Biochemist: The residue that stands out in this site is a histidine ringed by arginines, a hallmark of the target, a histidine phosphatase family protein. The binder is a 68-residue minibinder.

The target sequence is: MRELILLRHAEATPHGKEGKDDRERKLTEHGKSEARAAGQWLAEHKVTYDRVLCSPSERTRETAALALGQIEPSYEDSIYDATVGDLYDLLDKHAGDERVVLVGHNPGIEQLVAFLVEGRSEDYRGMPPAGMARLVFDGPLEPGKAKLETFWSPPN

The starting binder is: QARYADLSLEEQKARYREEKELYLKAFERRLAGRAAGDPAYLDGENYWDYVEFFRHFAKRFAALMRKE

Backbone model:
């Protein structure tokens, strides 16, 4: 039995200061409270994980730091602006890891949930900031074969 | 599922066209949900994520379509 947690970054500023790269957008103060709430939820439910895969953007790094303090993340360029296919390819390389957290972005994150649970990307389930989907499955990742154990997001 | 690099050029082009339509439909649903006050679409952050995604996707798409 394998677990996958898909965690979307928390609320971030619209653009980086001084017209800098989108990758440099940081969390708002509200976004930090959202990420901390995600961390509190994981601790309260005694959730453990063996591997953290994180987009290199500032907003995903900050979310991971505030929510996932147990393990140093592996920073993966392919998560930034990922399609469902990009995420699938990355996760396939980590088939040896039993409990993975992936910290990333929409639309890739929210489409991947629908793809793995429902088998098709037309079945919409939005992923709010700092929201997470805990998926459970056996063997390789296949469309429609994951069970959604928890879908959680911070209270407003 | 075959990686894009393992597909023929024409198969890669076809896959990207399908994905483009998929993501455009997803964006349209999010915009319609925002207009209707859908609780699942409560922030402007999805707008920025989608805009940046489409900027990168468009560049990858254009580069692929130029290949012979």
């Amino acid at each position: 039995m394998r677990e996958l947690i898909l965690l979307r970054h928390a609320e971030a500023t619209p653009h980086g200061k001084e017209g800098k790269d989108d990758r440099e957008r940081k969390l708002t103060e509200h976004g930090k409270s959202e990420a901390r709430a995600a961390g509190q939820w994981l601790a309260e439910h005694k959730v453990t994980y063996d591997r953290v895969l994180c987009s290199p953007s500032e907003r995903t790094r900050e979310t991971a730091a505030l929510a996932l303090g147990q393990i140093e993340p592996s920073y993966e360029d392919s998560i930034y602006d990922a399609t469902v296919g990009d995420l699938y390819d990355l996760l396939d390389k980590h088939a040896g890891d039993e409990r993975v957290v992936l910290v990333g972005h929409n639309p890739g994150i929210e489409q991947l949930v629908a793809f793995l649970v429902e088998g098709r990307s037309e079945d919409y389930r939005g992923m709010p900031p700092a929201g997470m989907a805990r998926l459970v499955f056996d063997g390789p990742l296949e469309p429609g074969k994951a069970k959604l154990e928890t879908f959680w997001s911070p209270p407003n | 599922q075959a990686r894009y690099a393992d597909l023929s050029l024409e198969e890669q082009k076809a896959r990207y066209r399908e994905e483009k339509e998929l993501y455009l439909k997803a964006f349209e649903r999010r915009l319609a949900g925002r207009a209707a006050g859908d609780p699942a679409y409560l922030d402007g952050e999805n707008y920025w994520d989608y805009v940046e995604f489409f900027r990168h996707f468009a560049k990858r798409f254009a580069a692929l379509m130029r290949k012979e």

Structural biologist: Every structure and every shift in binding here comes from prediction, with nothing measured. Each step is compared with the parent sequence, the best design up to that point.

Biochemist: The first step pairs R29Y with N46W. Binder Arg29, in helix 1, grazes target Gln111, Ser121 and Glu122, while Asn46, in helix 2, hydrogen-bonds to target Arg8 and Asn106. What happens?

Structural biologist: It is a predicted loss, so the parent sequence stays. The variant has no reliable placement on the target. Tryptophan may be too bulky for that polar spot, but either swap could be responsible.

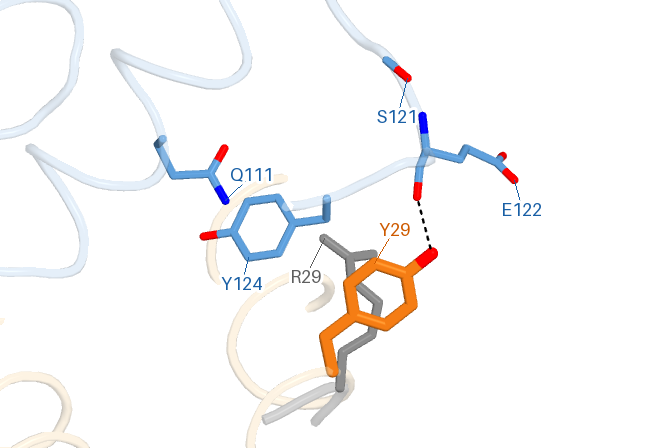
R29Y is shown with the old side chain in gray, the new one in orange, and target Gln111, Ser121, Glu122 and Tyr124 in blue. The close-ups each come from a single predicted structure, whose polar contacts are dashed; only those that persist from model to model count as bonds in the text.

Biochemist: What about R60L? Arg60, in the binder's helix 2, forms a salt bridge with target Asp86.

Structural biologist: The predicted loss is large, and the bound arrangement becomes uncertain. Leucine cannot pair with a carboxylate, which suggests the salt bridge matters.

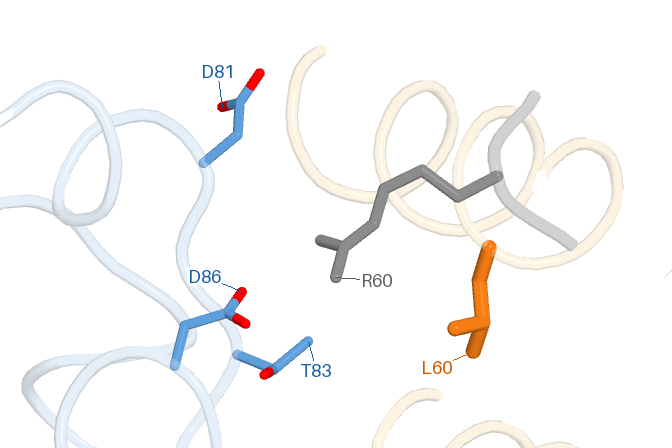
R60L is overlaid on the parent's pose beside target Asp81, Thr83 and Asp86.

Biochemist: Take R29Q with R30K. Binder Arg29 only skims the surface, while its neighbor Arg30 pairs with target Glu110 and rests against Tyr124.

Structural biologist: Together they give a large predicted loss. There is no trustworthy complex to explain it, and the two swaps cannot be separated.

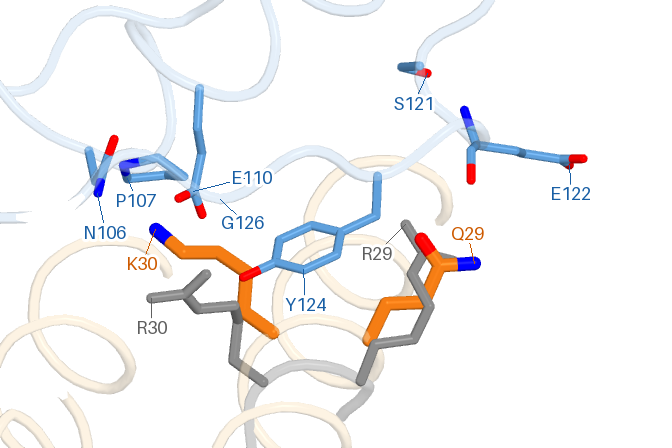
R30K and R29Q are overlaid on the parent's pose near target Glu110, Ser121, Glu122 and Tyr124.

Biochemist: And A26N with H56W? In the binder, Ala26 of helix 1 brushes target Gln111, and His56 of helix 2 lies against target Asp81.

Structural biologist: Again a large loss is predicted, with no dependable pose. Both side chains grow, so crowding at either position is plausible.

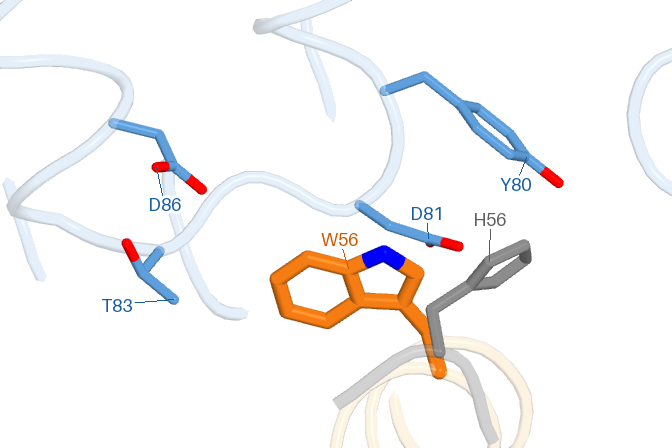
H56W is overlaid on the parent's pose with target Tyr80, Asp81, Thr83 and Asp86.

Biochemist: How does Q1M with H56S fare? Gln1, in the binder's N-terminal loop, hardly reaches target Tyr88, and His56 still meets target Asp81.

Structural biologist: This is a predicted gain, and both swaps enter the parent sequence. Met1 settles against target Tyr88 and Phe115, Ser56 keeps the Asp81 contact, and binder Tyr4 picks up a hydrogen bond to target Thr83. A flexible, nonpolar methionine probably suits that aromatic patch, though neither swap can take the credit alone.

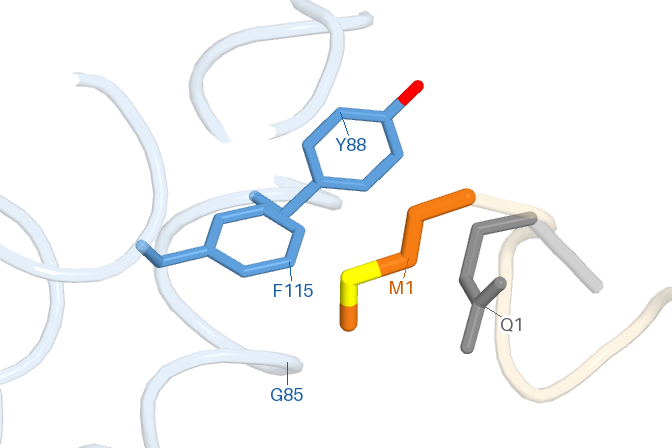
Q1M appears beside target Gly85, Tyr88 and Phe115.

Biochemist: Then Y4F, in the same loop. Tyr4 has that hydrogen bond to target Thr83 and also sits against Gly85.

Structural biologist: A large predicted gain follows, and the swap is carried forward. Phe4 stays on Gly85, and the backbones of binder Phe4 and Ala5 now hydrogen-bond to target Asp89. Farther off, binder Trp48 gains contact with target Pro14, although binder Arg15 comes near the like-charged target Arg120. Removing the hydroxyl may free the loop to settle against Asp89.

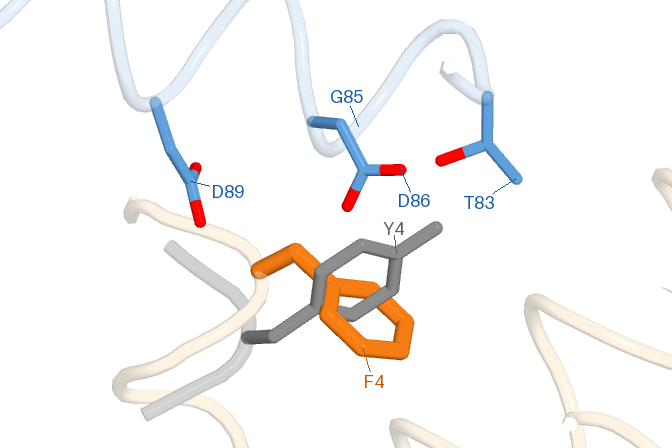
Y4F is shown with target Thr83, Gly85, Asp86 and Asp89.

Biochemist: What does D49A do? Asp49, in the binder's helix 2, forms salt bridges with target Arg8, Arg25 and Arg59 and hydrogen-bonds to His9, the histidine they surround.

Structural biologist: It brings a large predicted loss, and no convincing complex emerges. Alanine presumably leaves that positive pocket without its central countercharge.

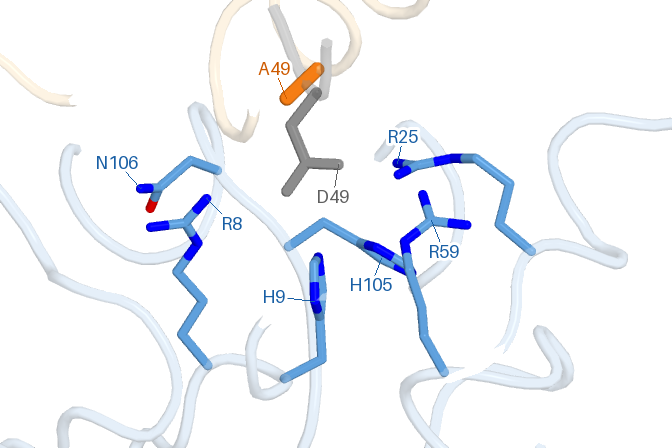
D49A is overlaid on the parent's pose among target Arg8, His9, Arg25 and Arg59.

Biochemist: Nearby are E45T and N46P, made together. Binder Glu45 touches target His9 and pairs with Arg25, and binder Asn46 hydrogen-bonds to target Asn106.

Structural biologist: The pair suffers a large predicted loss, with the pose unresolved. Threonine removes a charge, while proline removes the side-chain amide and constrains the backbone. Either could be the cause.

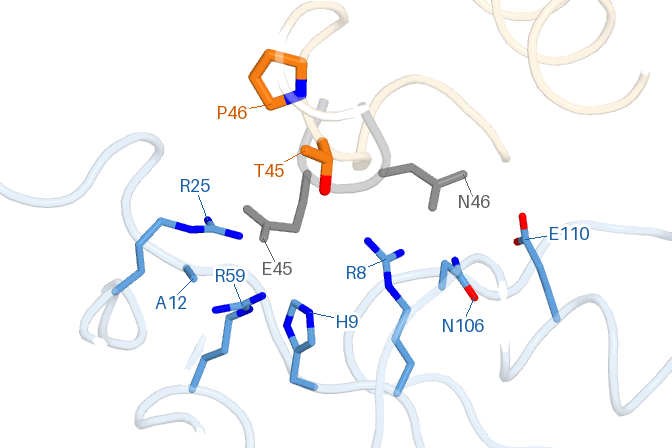
E45T and N46P are overlaid on the parent's pose near target Arg8, His9, Arg25 and Asn106.

Biochemist: Back in the binder's N-terminal loop, what about A5S? Ala5 holds target Asp89 through its backbone.

Structural biologist: Predicted binding is about level, so alanine stays. Serine keeps the backbone bond and adds a side-chain hydrogen bond to Asp89, which may only replace one with water.

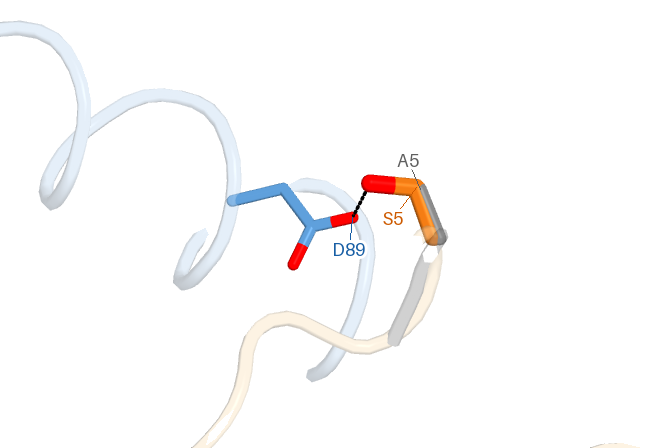
A5S is shown next to target Asp89.

Biochemist: And D49E? The binder's aspartate engages target Arg8, Arg25, Arg59 and His9.

Structural biologist: There is essentially no predicted change, and the parent sequence keeps Asp49. Glutamate retains the Arg8 salt bridge and the His9 hydrogen bond. It gives up Arg25 and Arg59, but bonds to target His105 and touches Asn106. Set beside alanine, this suggests that negative charge matters more than its exact partners.

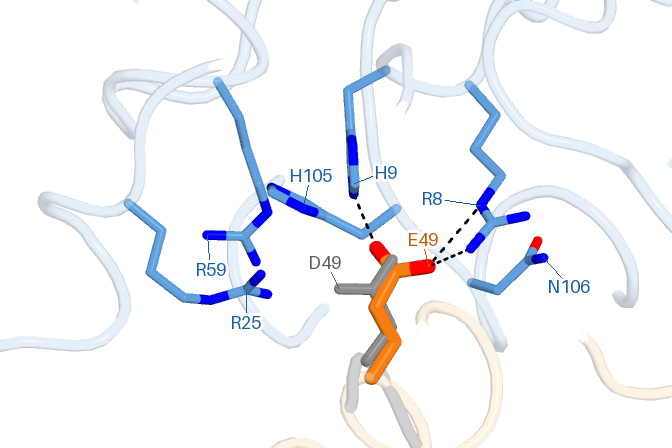
D49E appears among target Arg8, His9, Arg25, Arg59, His105 and Asn106.

Biochemist: Next door is W48S. Binder Trp48 lies against Pro14 and His15 in a target loop.

Structural biologist: That comes out as a predicted loss. Serine still touches His15 and hydrogen-bonds to its backbone, but no longer reaches Pro14. A small polar group probably cannot replace the broad face of the indole.

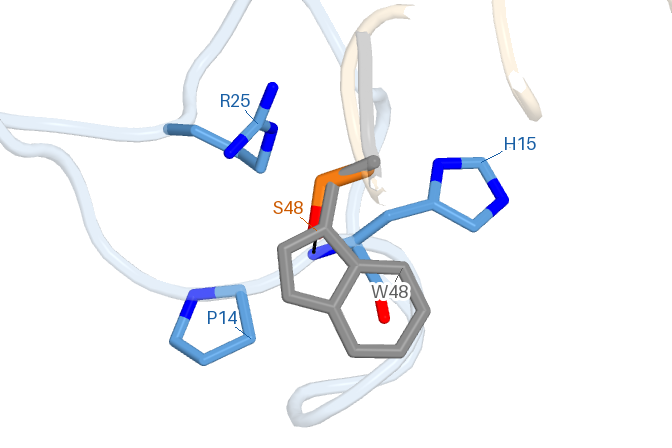
W48S is shown with target Pro14, His15 and Arg25.

Biochemist: What about L22F? Leu22, in the binder's helix 1, leans on target Glu122.

Structural biologist: The prediction is a large loss. Phe22 meets target Gln111 instead, and the binder's N-terminal loop loosens: Met1 loses target Pro143, Phe4 loses Gly85, and Ala5 loses its bond to Asp89. The larger ring may shift how the whole binder sits.

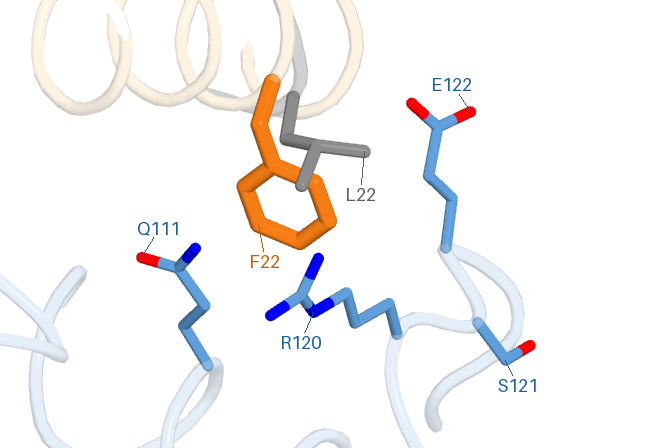
L22F appears near target Gln111, Arg120, Ser121 and Glu122.

Biochemist: Now N46S with F53W, both in the binder's helix 2. Asn46 bonds to target Asn106, and Phe53 nestles against target Asp81, Thr83 and Pro107.

Structural biologist: This step also gives a large predicted loss. Locally it looks attractive: Ser46 hydrogen-bonds to target Arg8 and Asn106, and Trp53 keeps the packing while bonding to the backbone of target Asp81 and Ala82. Yet the same N-terminal contacts disappear as with L22F. One or both swaps may buy local bonds at the cost of overall fit.

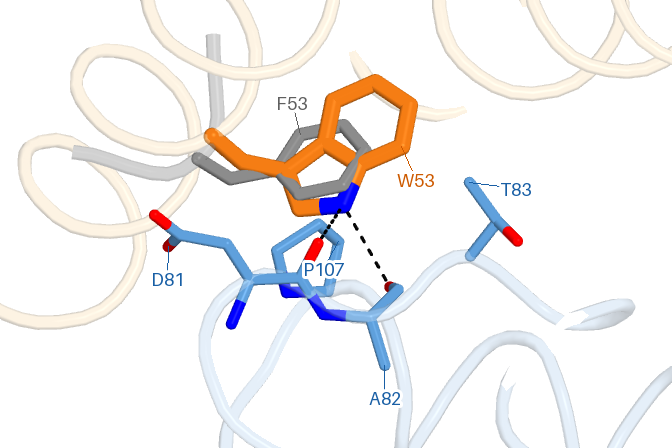
F53W is shown with target Asp81, Ala82, Thr83 and Pro107.

Biochemist: And N46L on its own, replacing the amide that bonds to target Asn106?

Structural biologist: A large loss is predicted. Leucine touches Asn106, but its side chain cannot hydrogen-bond. Since it is close to asparagine in size, polarity probably matters here, although the serine pair leaves open whether any small polar residue would do.

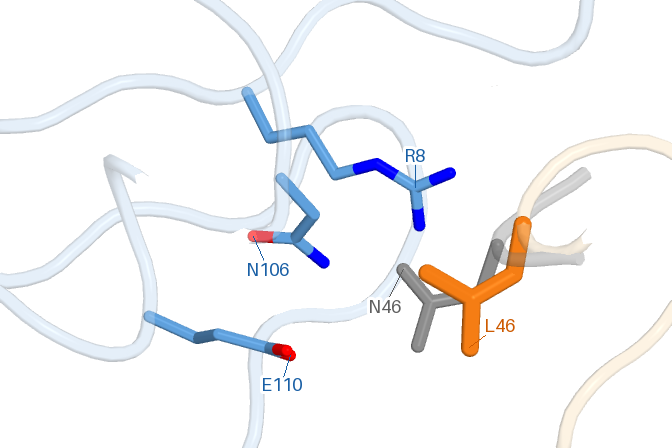
N46L appears beside target Arg8, Asn106 and Glu110.

Biochemist: How about R30Y? In the parent sequence, Arg30 forms a salt bridge with target Glu110.

Structural biologist: It yields a predicted gain and is kept. Tyr30 makes no consistent contact with the target, while binder Arg29 now rests on target Tyr124 and binder Leu22 leaves target Glu122. The contacts do not clearly explain the gain, but the salt bridge appears dispensable.

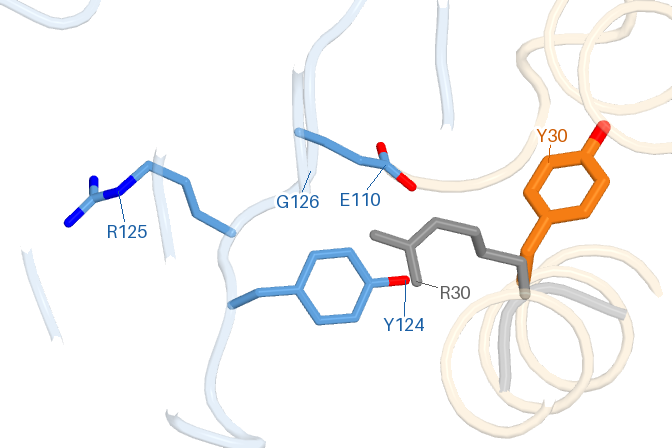
R30Y is shown near target Glu110, Tyr124, Arg125 and Gly126.

Biochemist: In the same helix, what does Y23I do? Binder Tyr23 fits against target Thr83, Val84, Pro107 and Gln111, and hydrogen-bonds to the Val84 backbone.

Structural biologist: The result is a large predicted loss. Ile23 reaches only Pro107. Binder Glu19 gains a bond to the backbone of target Gly85, but binder Arg3, Ala5 and Glu52 lose contacts with target Asp92, Asp89 and Tyr80, respectively. Isoleucine likely lacks both the reach and the hydroxyl that this spot calls for.

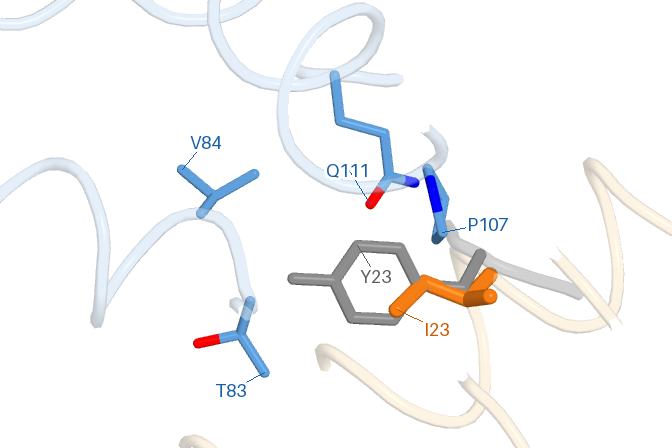
Y23I appears among target Thr83, Val84, Pro107 and Gln111.

Biochemist: And M1L? Binder Met1 lies against target Tyr88, Phe115 and Pro143, and its backbone hydrogen-bonds to Tyr88 and Glu142.

Structural biologist: Predicted binding holds about steady, so Met1 remains. Leucine makes the same contacts, suggesting that either nonpolar side chain fills the patch.

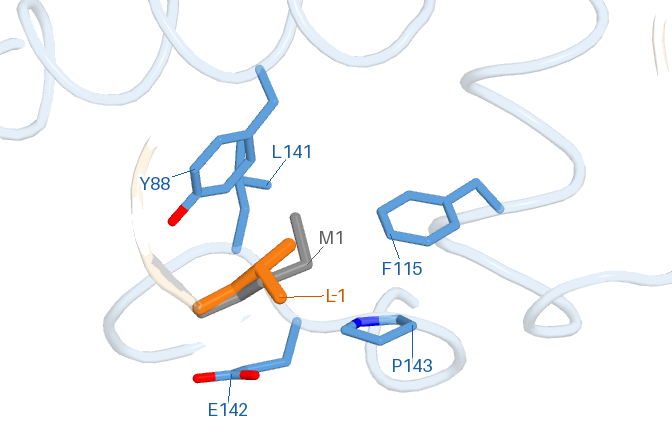
M1L is shown with target Tyr88, Phe115, Glu142 and Pro143.

Biochemist: Which design ranks best overall?

Structural biologist: The one carrying Q1M, Y4F, R30Y and H56S, which shows a large predicted gain over the start and a confidently modelled interface.

Its sequence is: MARFADLSLEEQKARYREEKELYLKAFERYLAGRAAGDPAYLDGENYWDYVEFFRSFAKRFAALMRKE

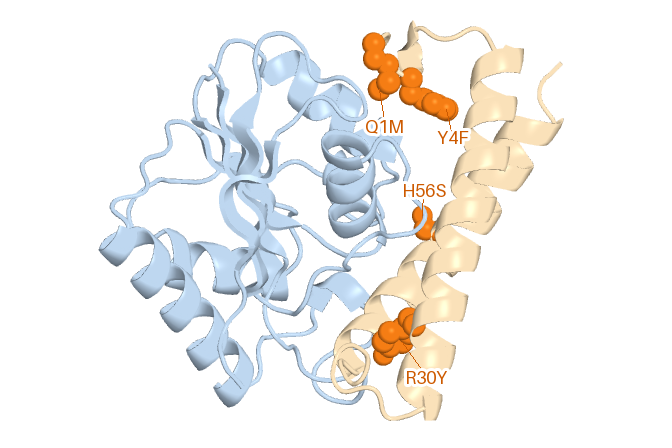
The whole final complex has the target in pale blue and the binder in pale orange, with the side chains changed by Q1M, Y4F, R30Y and H56S as orange spheres.

Biochemist: So what does this target want from a binder?

Structural biologist: The predictions favor a carboxylate, aspartate or glutamate, at binder position 49, facing target His9 and its arginines. Beside it they favor Asn46 bonding to target Asn106 and a broad Trp48 over target Pro14 and His15. Binder Tyr23 supplies a ring and a hydroxyl near target Val84 and Pro107, and binder Arg60 supplies a positive charge for target Asp86. Binder Glu45 and Phe53 look worth keeping, though each is changed only in a pair.

In the binder's N-terminal loop, the predictions favor methionine or leucine at position 1 and phenylalanine at position 4, with the backbone against target Asp89. Serine is accommodated at position 56, and tyrosine is preferred to arginine at position 30 for unclear reasons. They disfavor removing the charge at 49 or 60, shrinking the aromatics at 23 or 48, and placing leucine at 46 or phenylalanine at 22. Extra hydrogen bonds do not guarantee a predicted gain, especially when the N-terminal loop loses its hold.